How does a binder grip a site where greasy side chains sit beside a strand whose backbone offers hydrogen bonds? That was the problem posed by a SnoaL-like domain-containing protein from Actinomycetes, and the binder was a nanobody. The structures and binding effects here were all computed, not measured, and may be mistaken.

This was the target: MDEKSVTELVGRYIAIWNESDDRARRALLDDVFTPGATYVDPNTAAEGAPAIDRYIAAAQRNFGGMSFTFGEVLTHHDAVHFAWQVGPAGGAPVVGGFDVAWLDGGRIARLYGFFTGC

And this was the starting nanobody: QVQLVESGGGLVQPGGSLRLSCAASGRTFSGPNIHSMAWFRQAPGQGLEAVATIFRRTGSTYYADSVKGRFTISRDNSKNTLYLQMNSLRAEDTAVYYCAALDIRLMRFAYWGQGTLVTVSS

Computed backbone of the complex, before any changes:
């Protein structure tokens, strides 16, 4: 994928975290991730869309009223790196990190999330 | 058990300055699960606003647009203390200010101080 297409994919991925409607969030997730995708961060290791969706929904409940944004996207071959932040709209970011992902057919097959400092 | 205690609030005129302190016990600001420390504020009848954040590992700082350029968050790890320097204060800065620390395992601000009142008035 070219850099523009990867950036658009990252944007759709971040939109999952900002989508509070359960059906809309699941539809975005199914569009962004491959069916057997894995998601790992310090708090979970999830496989498949239902497990990833449950984790994101639970995380949203903890960060109620928070907005996810992303920064610079770096990509080569099928590898992607992007920074992200979480915070209340208009307020200071309170969580930061970066993700590394592996793509398959224009979708995320594996995603590894890191919080700043872990 | 972790406890956070704020101090330094009070009455100040517009354009004035205050420095808030937040003393932690039990090594809150150096704990392995602590991702960030932050100052929040709550004006009467309003929700909480995240005013300033410092990330524990990197020391990177971030600010709400409403205070950028006027407020500075800092820390002294040897004293286990978080600071908020507030300059060029305005009436709209009147609020109860809270320090808080985010526990990354719990994915929430698990530790809060009691708050300190800042009143900016002529």
């Amino acid at each position: 994928m070219d850099e523009k297409s990867v950036t658009e994919l990252v944007g759709r991925y971040i939109a999952i975290w900002n989508e509070s409607d359960d059906r809309a969030r699941r539809a975005l997730l199914d569009d962004v991730f491959t069916p057997g995708a894995t998601y790992v961060d310090p708090n979970t290791a999830a496989e498949g869309a239902p497990a990833i969706d449950r984790y994101i929904a639970a995380a949203q409940r903890n960060f109620g009223g928070m907005s996810f944004t992303f920064g610079e996207v770096l990509t080569h071959h099928d590898a992607v790196h992007f920074a992200w932040q979480v915070g209340p709209a208009g307020g200071a970011p309170v969580v930061g990190g970066f993700d590394v992902a592996w793509l398959d057919g224009g979708r995320i097959a594996r995603l590894y999330g890191f919080f700043t400092g872990c | 058990q972790v406890q956070l205690v704020e101090s330094g609030g009070g009455l100040v005129q517009p354009g004035g300055s205050l420095r808030l302190s937040c003393a932690a016990s039990g090594r809150t600001f150096s704990g392995p699960n602590i991702h960030s420390m932050a100052w929040f504020r709550q004006a009467p009848g309003q929700g909480l606003e995240a005013v300033a954040t410092i990330f524990r590992r990197t020391g990177s700082t971030y600010y709400a647009d409403s205070v950028k350029g006027r407020f500075t968050i800092s820390r002294d790890n040897s004293k286990n203390t978080l600071y908020l320097q507030m300059n060029s204060l305005r009436a709209e800065d009147t609020a109860v200010y809270y320090c808080a620390a985010l526990d990354i395992r719990l994915m929430r601000f698990a530790y809060w101080g009691q708050g300190t009142l800042v009143t900016v008035s002529s």

Numbering runs sequentially along each chain, with no antibody scheme. At the start, the binder's CDR1 and CDR2 lay along the target's Pro93 to Gly96, while CDR3 reached toward the target's Asn43 and the helix bearing Tyr55.

The first mutant paired Phe55Ser in CDR2 with Ile104Leu in CDR3. Carrying both, the binder was predicted to bind far worse than the start. Its Phe55 had covered the target's Val94, Val95, Gly96 and Thr116, and its Ile104 had touched target Phe115 and made a backbone hydrogen bond to Asn43. The mutant had no reliable pose, and the blame could not be divided.

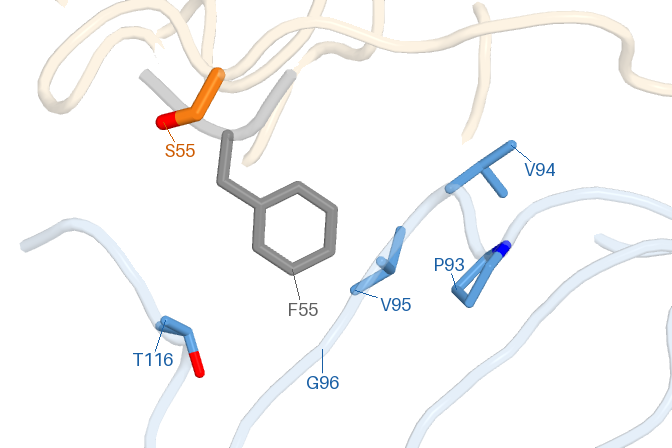
Phe55Ser near target Pro93 to Gly96, with the old side chain gray, the new one orange and target residues blue. Only one of the repeated predictions is pictured each time, with dashes for its possible hydrogen bonds; a bond that most other predictions lack is treated as absent in the text.

All told, the next mutant, His35Thr with Phe55Tyr, bound far more weakly in the prediction. In CDR1, His35 had rested on target Val95, Phe115 and Thr116 and hydrogen-bonded to the backbone of Gly96. Threonine may have been too short for that job, but the complex was too uncertain to tell.

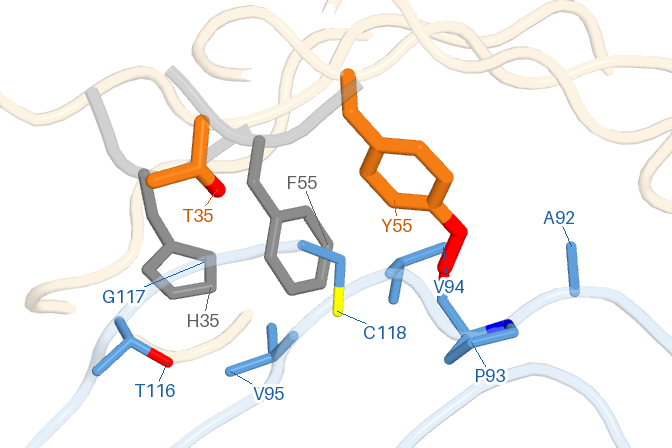
His35Thr and Phe55Tyr near target Val94, Val95 and Thr116.

If tested, Thr53Ile with Arg57Thr was expected to come out far behind the start. In CDR2, Thr53 had hydrogen-bonded to the backbone of target Pro93, and Arg57 had leaned on target Gly117. No trustworthy pose emerged, though isoleucine's lack of a hydroxyl offered one possible reason.

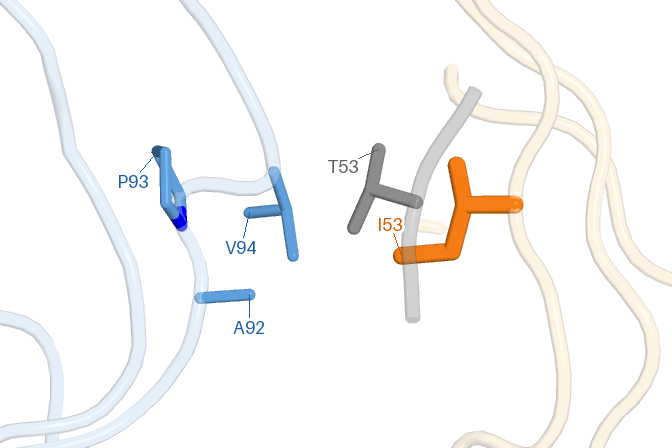
Thr53Ile near target Ala92, Pro93 and Val94.

The binder with Phe55Ser alone underperformed the start by a wide predicted margin. It could not be placed with confidence. Trading a broad ring for a small polar group was enough by itself, presumably because it uncovered the target's Val94 and Val95.

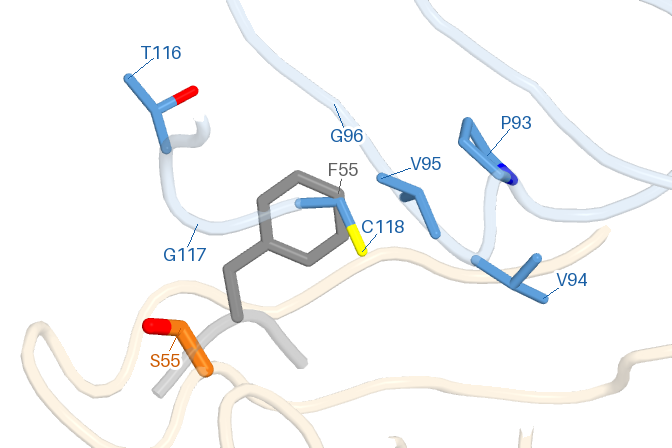
Phe55Ser near target Val94, Val95, Gly96 and Thr116.

Against the target, His35Asp made for a far worse binder in the calculation. There was no dependable pose. Aspartate probably could neither replace the ring's packing nor tolerate burial beside target Val95 and Phe115.

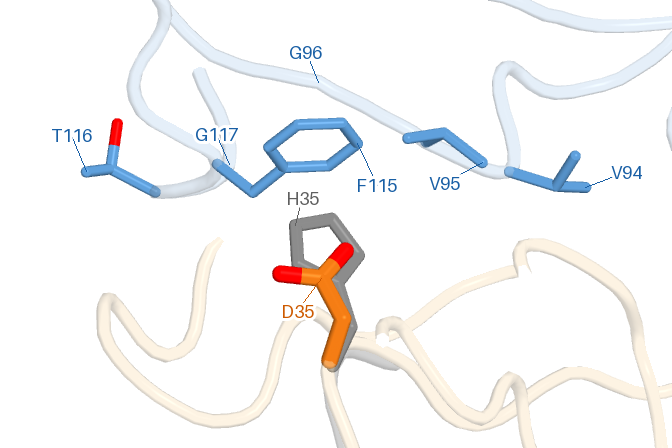
His35Asp near target Val95, Gly96 and Phe115.

For His35Thr with Met107Trp, predicted affinity declined from the start. In CDR3, Met107 had lain against target Asn43, Tyr55, Ala59 and Phe63. This mutant added bulk there while removing the binder's histidine ring, and its unsettled pose left the two effects entangled.

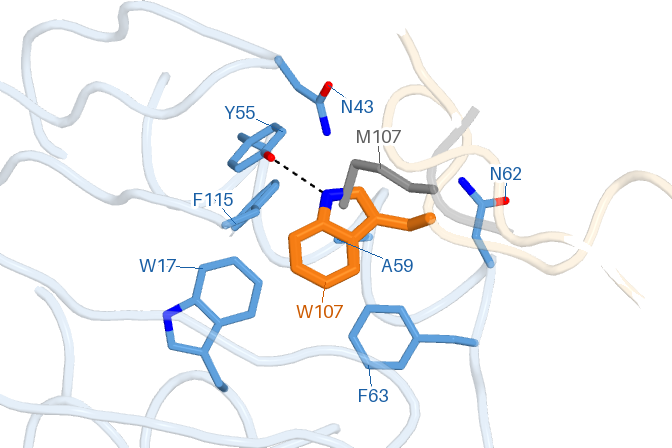
Met107Trp near target Asn43, Tyr55, Ala59 and Phe63.

Carrying Ala110Leu in CDR3, the binder was predicted to bind better than the start. Neither side chain touched the target steadily, so the contacts did not explain the gain. The edit was kept, and this became the best design so far.

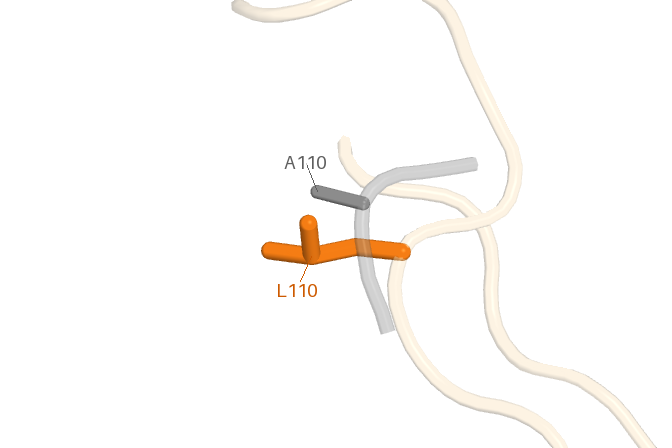
Ala110Leu, with no target residue near enough to draw.

All told, the Thr53Met mutant was computed to bind far more weakly than that design. No clear pose remained. Like isoleucine, methionine was larger than threonine and lacked the hydroxyl to bond with the backbone of target Pro93, suggesting that this spot needed a small polar group.

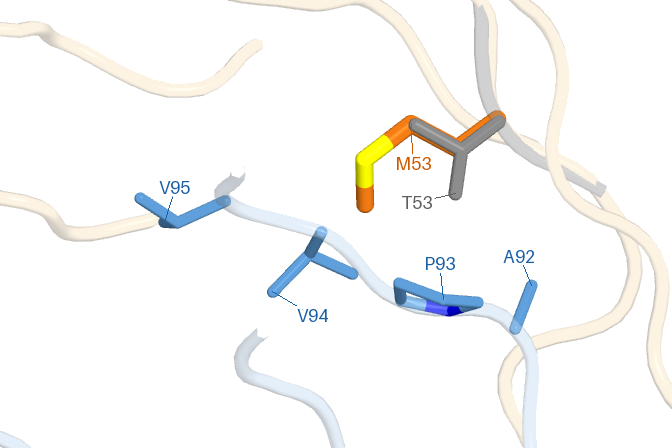
Thr53Met, laid onto the earlier design's pose, near target Ala92 to Val95.

In a test, His35Gln with Phe55Tyr would be expected to fall far behind the best design so far. The binder's Gln35 hydrogen-bonded to the backbone of target Thr116 instead of Gly96 and lost histidine's packing. Its Tyr55 still touched target Val95 and Thr116, but no longer Val94 or Gly96. Both edits seemed to loosen the hold on the strand.

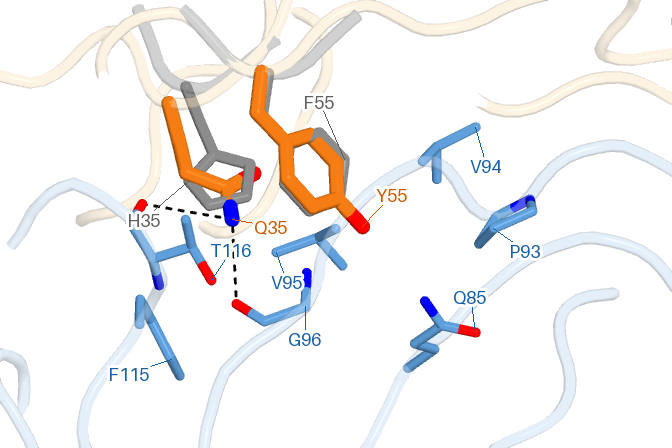
His35Gln and Phe55Tyr near target Val94 to Gly96, Phe115 and Thr116.

The binder with Arg57Glu outbound the best design so far in the prediction, and the edit was carried forward. Arginine had hydrogen-bonded to the backbone of target Gly117, whereas glutamate rested on Thr116. Elsewhere, the binder's His35 and Tyr62 gained hydrogen bonds to the target's Phe115 backbone and Gln85, respectively, while some packing was lost. The benefit may have been indirect.

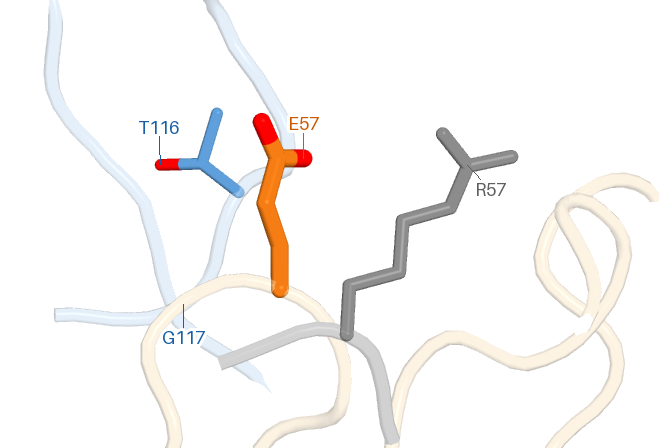
Arg57Glu near target Thr116 and Gly117.

Against the target, Met107Val with Arg108Trp made for a better predicted binder, and both edits stayed. In CDR3, Arg108 had only grazed target Asn62. Tryptophan settled among the target's Trp17, Ala59, Phe63, Phe68, Trp84, Val86, Val95 and Phe115, and hydrogen-bonded to Tyr55. The binder's Val107 gave up methionine's contacts with target Phe63, Val95 and Phe115, lay against the helix, and made backbone hydrogen bonds to Asn43 and Asn62. The smaller residue plausibly made room for the indole to fill a hydrophobic pocket.

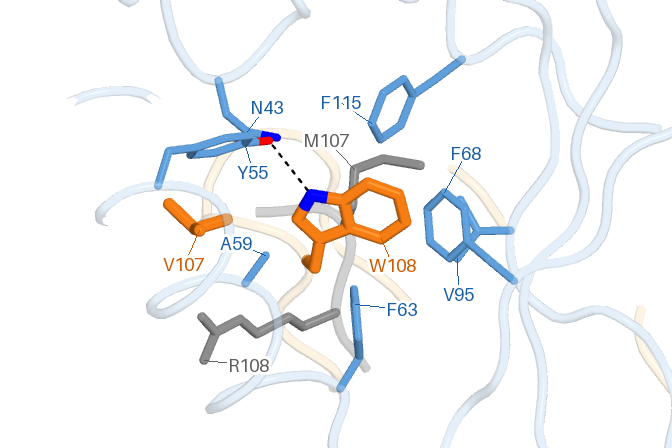
Met107Val and Arg108Trp, with the old binder laid onto the new pose, near target Tyr55, Phe63, Phe68 and Phe115.

For Phe55Ser with Trp108Arg, computed affinity fell steeply from the best design so far. The pair removed one ring from the target's strand and another from its pocket, and left no convincing pose.

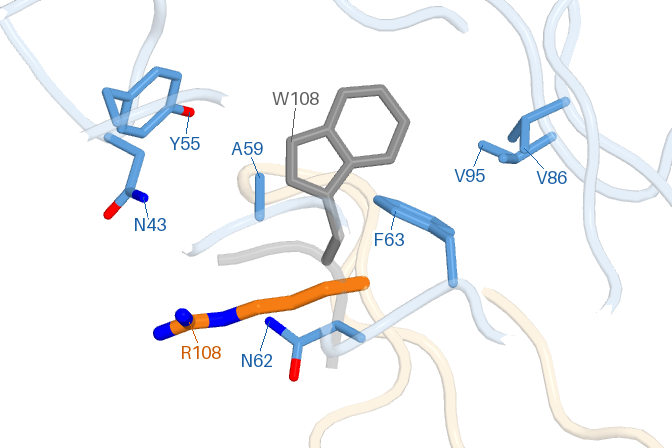
Trp108Arg near target Tyr55, Phe63, Val86 and Val95.

Carrying His35Phe, the binder was modelled as binding far worse than the best design so far. Phenylalanine still met target Val95 and Phe115, but could not make the hydrogen bond to the backbone of Gly96. A ring alone was apparently not enough without histidine's polar nitrogen.

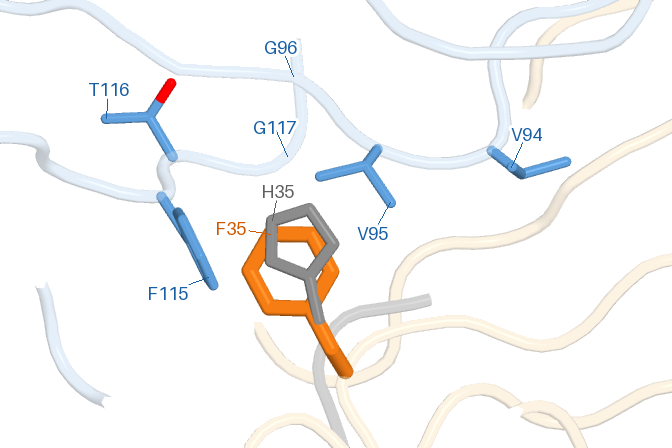
His35Phe near target Val95, Gly96 and Phe115.

All told, the Phe55Met mutant was predicted to bind far more weakly. Phenylalanine had by now spanned target Pro93, Val94, Val95, Gly117 and Cys118, while methionine reached only Gly117. The binder's His35 also lost its bond to target Gly96, so the flat ring may have braced its neighbour too.

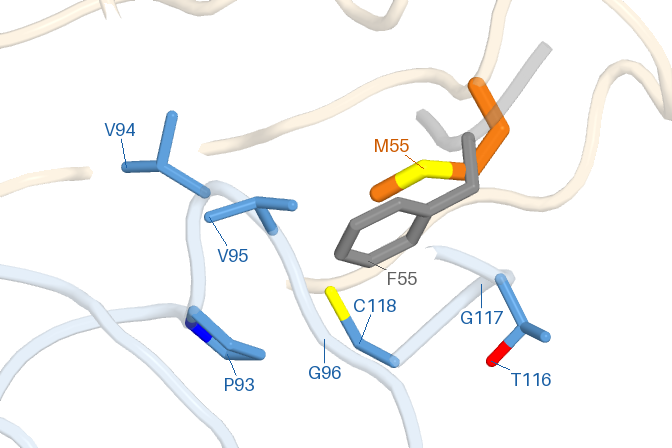
Phe55Met near target Pro93 to Gly96, Gly117 and Cys118.

If tested, Phe55Trp with Glu57Asp was expected to trail the best design so far by a long way. Tryptophan covered the strand and hydrogen-bonded to the backbone of target Pro93 and Val94, and aspartate touched Gly117 where glutamate had brushed Thr116. Yet the binder's His35 again lost its bond to target Gly96, a loss that may have outweighed the new contacts.

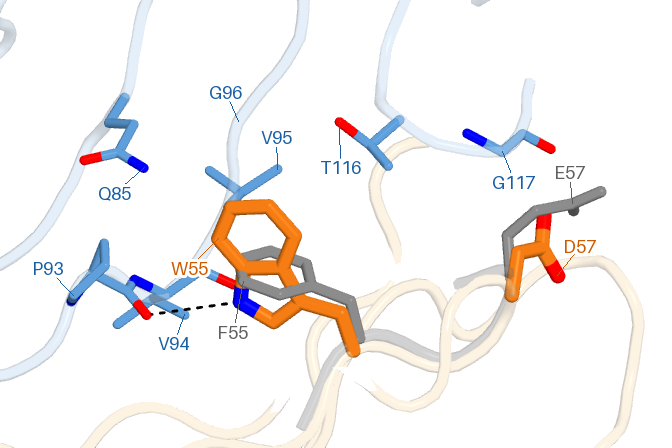
Phe55Trp and Glu57Asp near target Pro93 to Gly96, Thr116 and Gly117.

The binder with Glu57Arg and Leu106Gly outbound the best design so far in the calculation, and took its place. The restored arginine only brushed target Thr116, as glutamate had. In CDR3, Leu106 had scarcely met target Asn43 and Asn62, whereas glycine made a backbone hydrogen bond to Asn43. Its flexibility may have let the loop settle closer, though it was not tried alone.

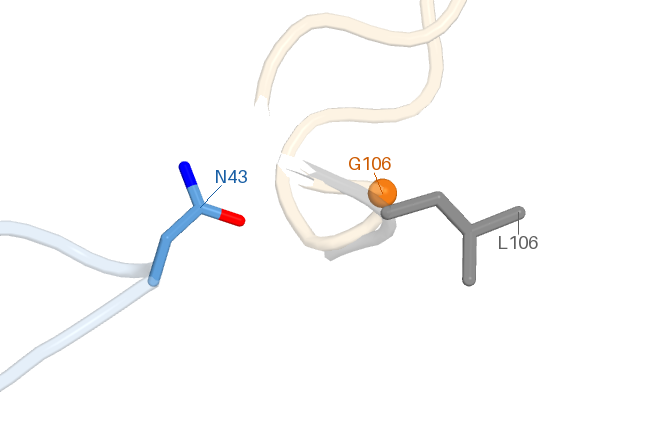
Leu106Gly near target Asn43.

Against the target, Trp108Arg by itself made for a worse predicted binder than the best design so far. Tryptophan had filled the pocket and bonded to target Tyr55, while arginine found no lasting contact. This isolated the value of tryptophan, probably because a charged side chain was ill suited to so greasy a hollow.

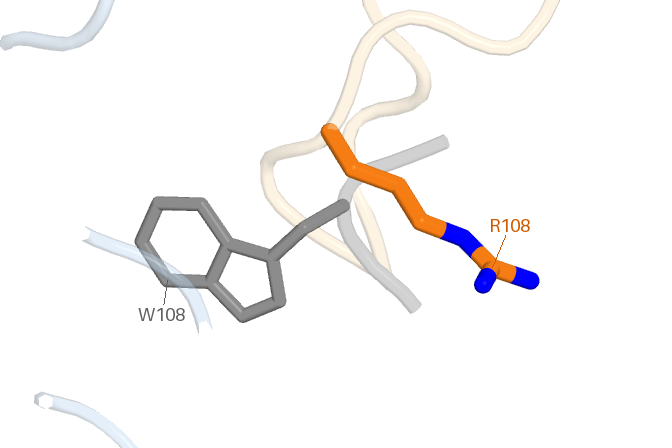
Trp108Arg, with the old binder laid onto the new pose and no target residue near enough to draw.

The best design overall therefore carried Leu106Gly, Met107Val, Arg108Trp and Ala110Leu, with position 57 back at arginine. It was predicted to bind far better than the start, through a confidently modelled interface in which its Leu110 now touched target Phe63.

This was its sequence: QVQLVESGGGLVQPGGSLRLSCAASGRTFSGPNIHSMAWFRQAPGQGLEAVATIFRRTGSTYYADSVKGRFTISRDNSKNTLYLQMNSLRAEDTAVYYCAALDIRGVWFLYWGQGTLVTVSS

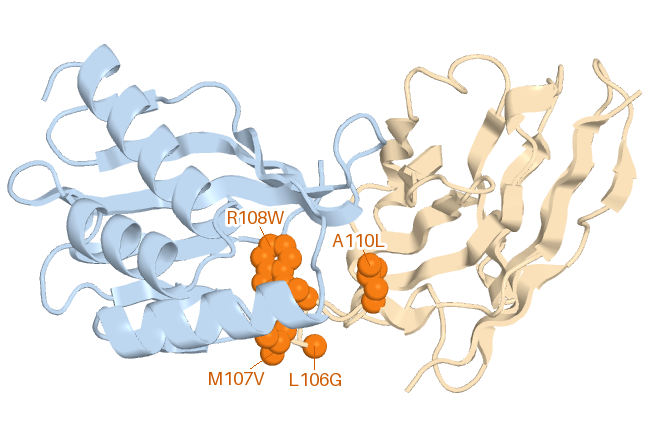
The whole final complex, with the target pale blue, the binder pale orange and side chains that differ from the start as orange spheres.

So what did this target want? In CDR3, the predictions favored tryptophan at binder position 108, filling the aromatic pocket and bonding to target Tyr55. They favored it in the company of glycine at 106 and valine at 107, whose backbones reached target Asn43, and leucine at 110. Along the target's strand, they favored the binder's original His35 for packing plus a hydrogen bond, Thr53 for a small hydroxyl-bearing side chain, and Phe55 for a flat nonpolar ring. Binder position 57 accepted either charge. The changes to avoid, by these predictions, were arginine at 108, larger hydrophobic residues at 53, and replacements at 35 or 55, where every mutant tried fared worse.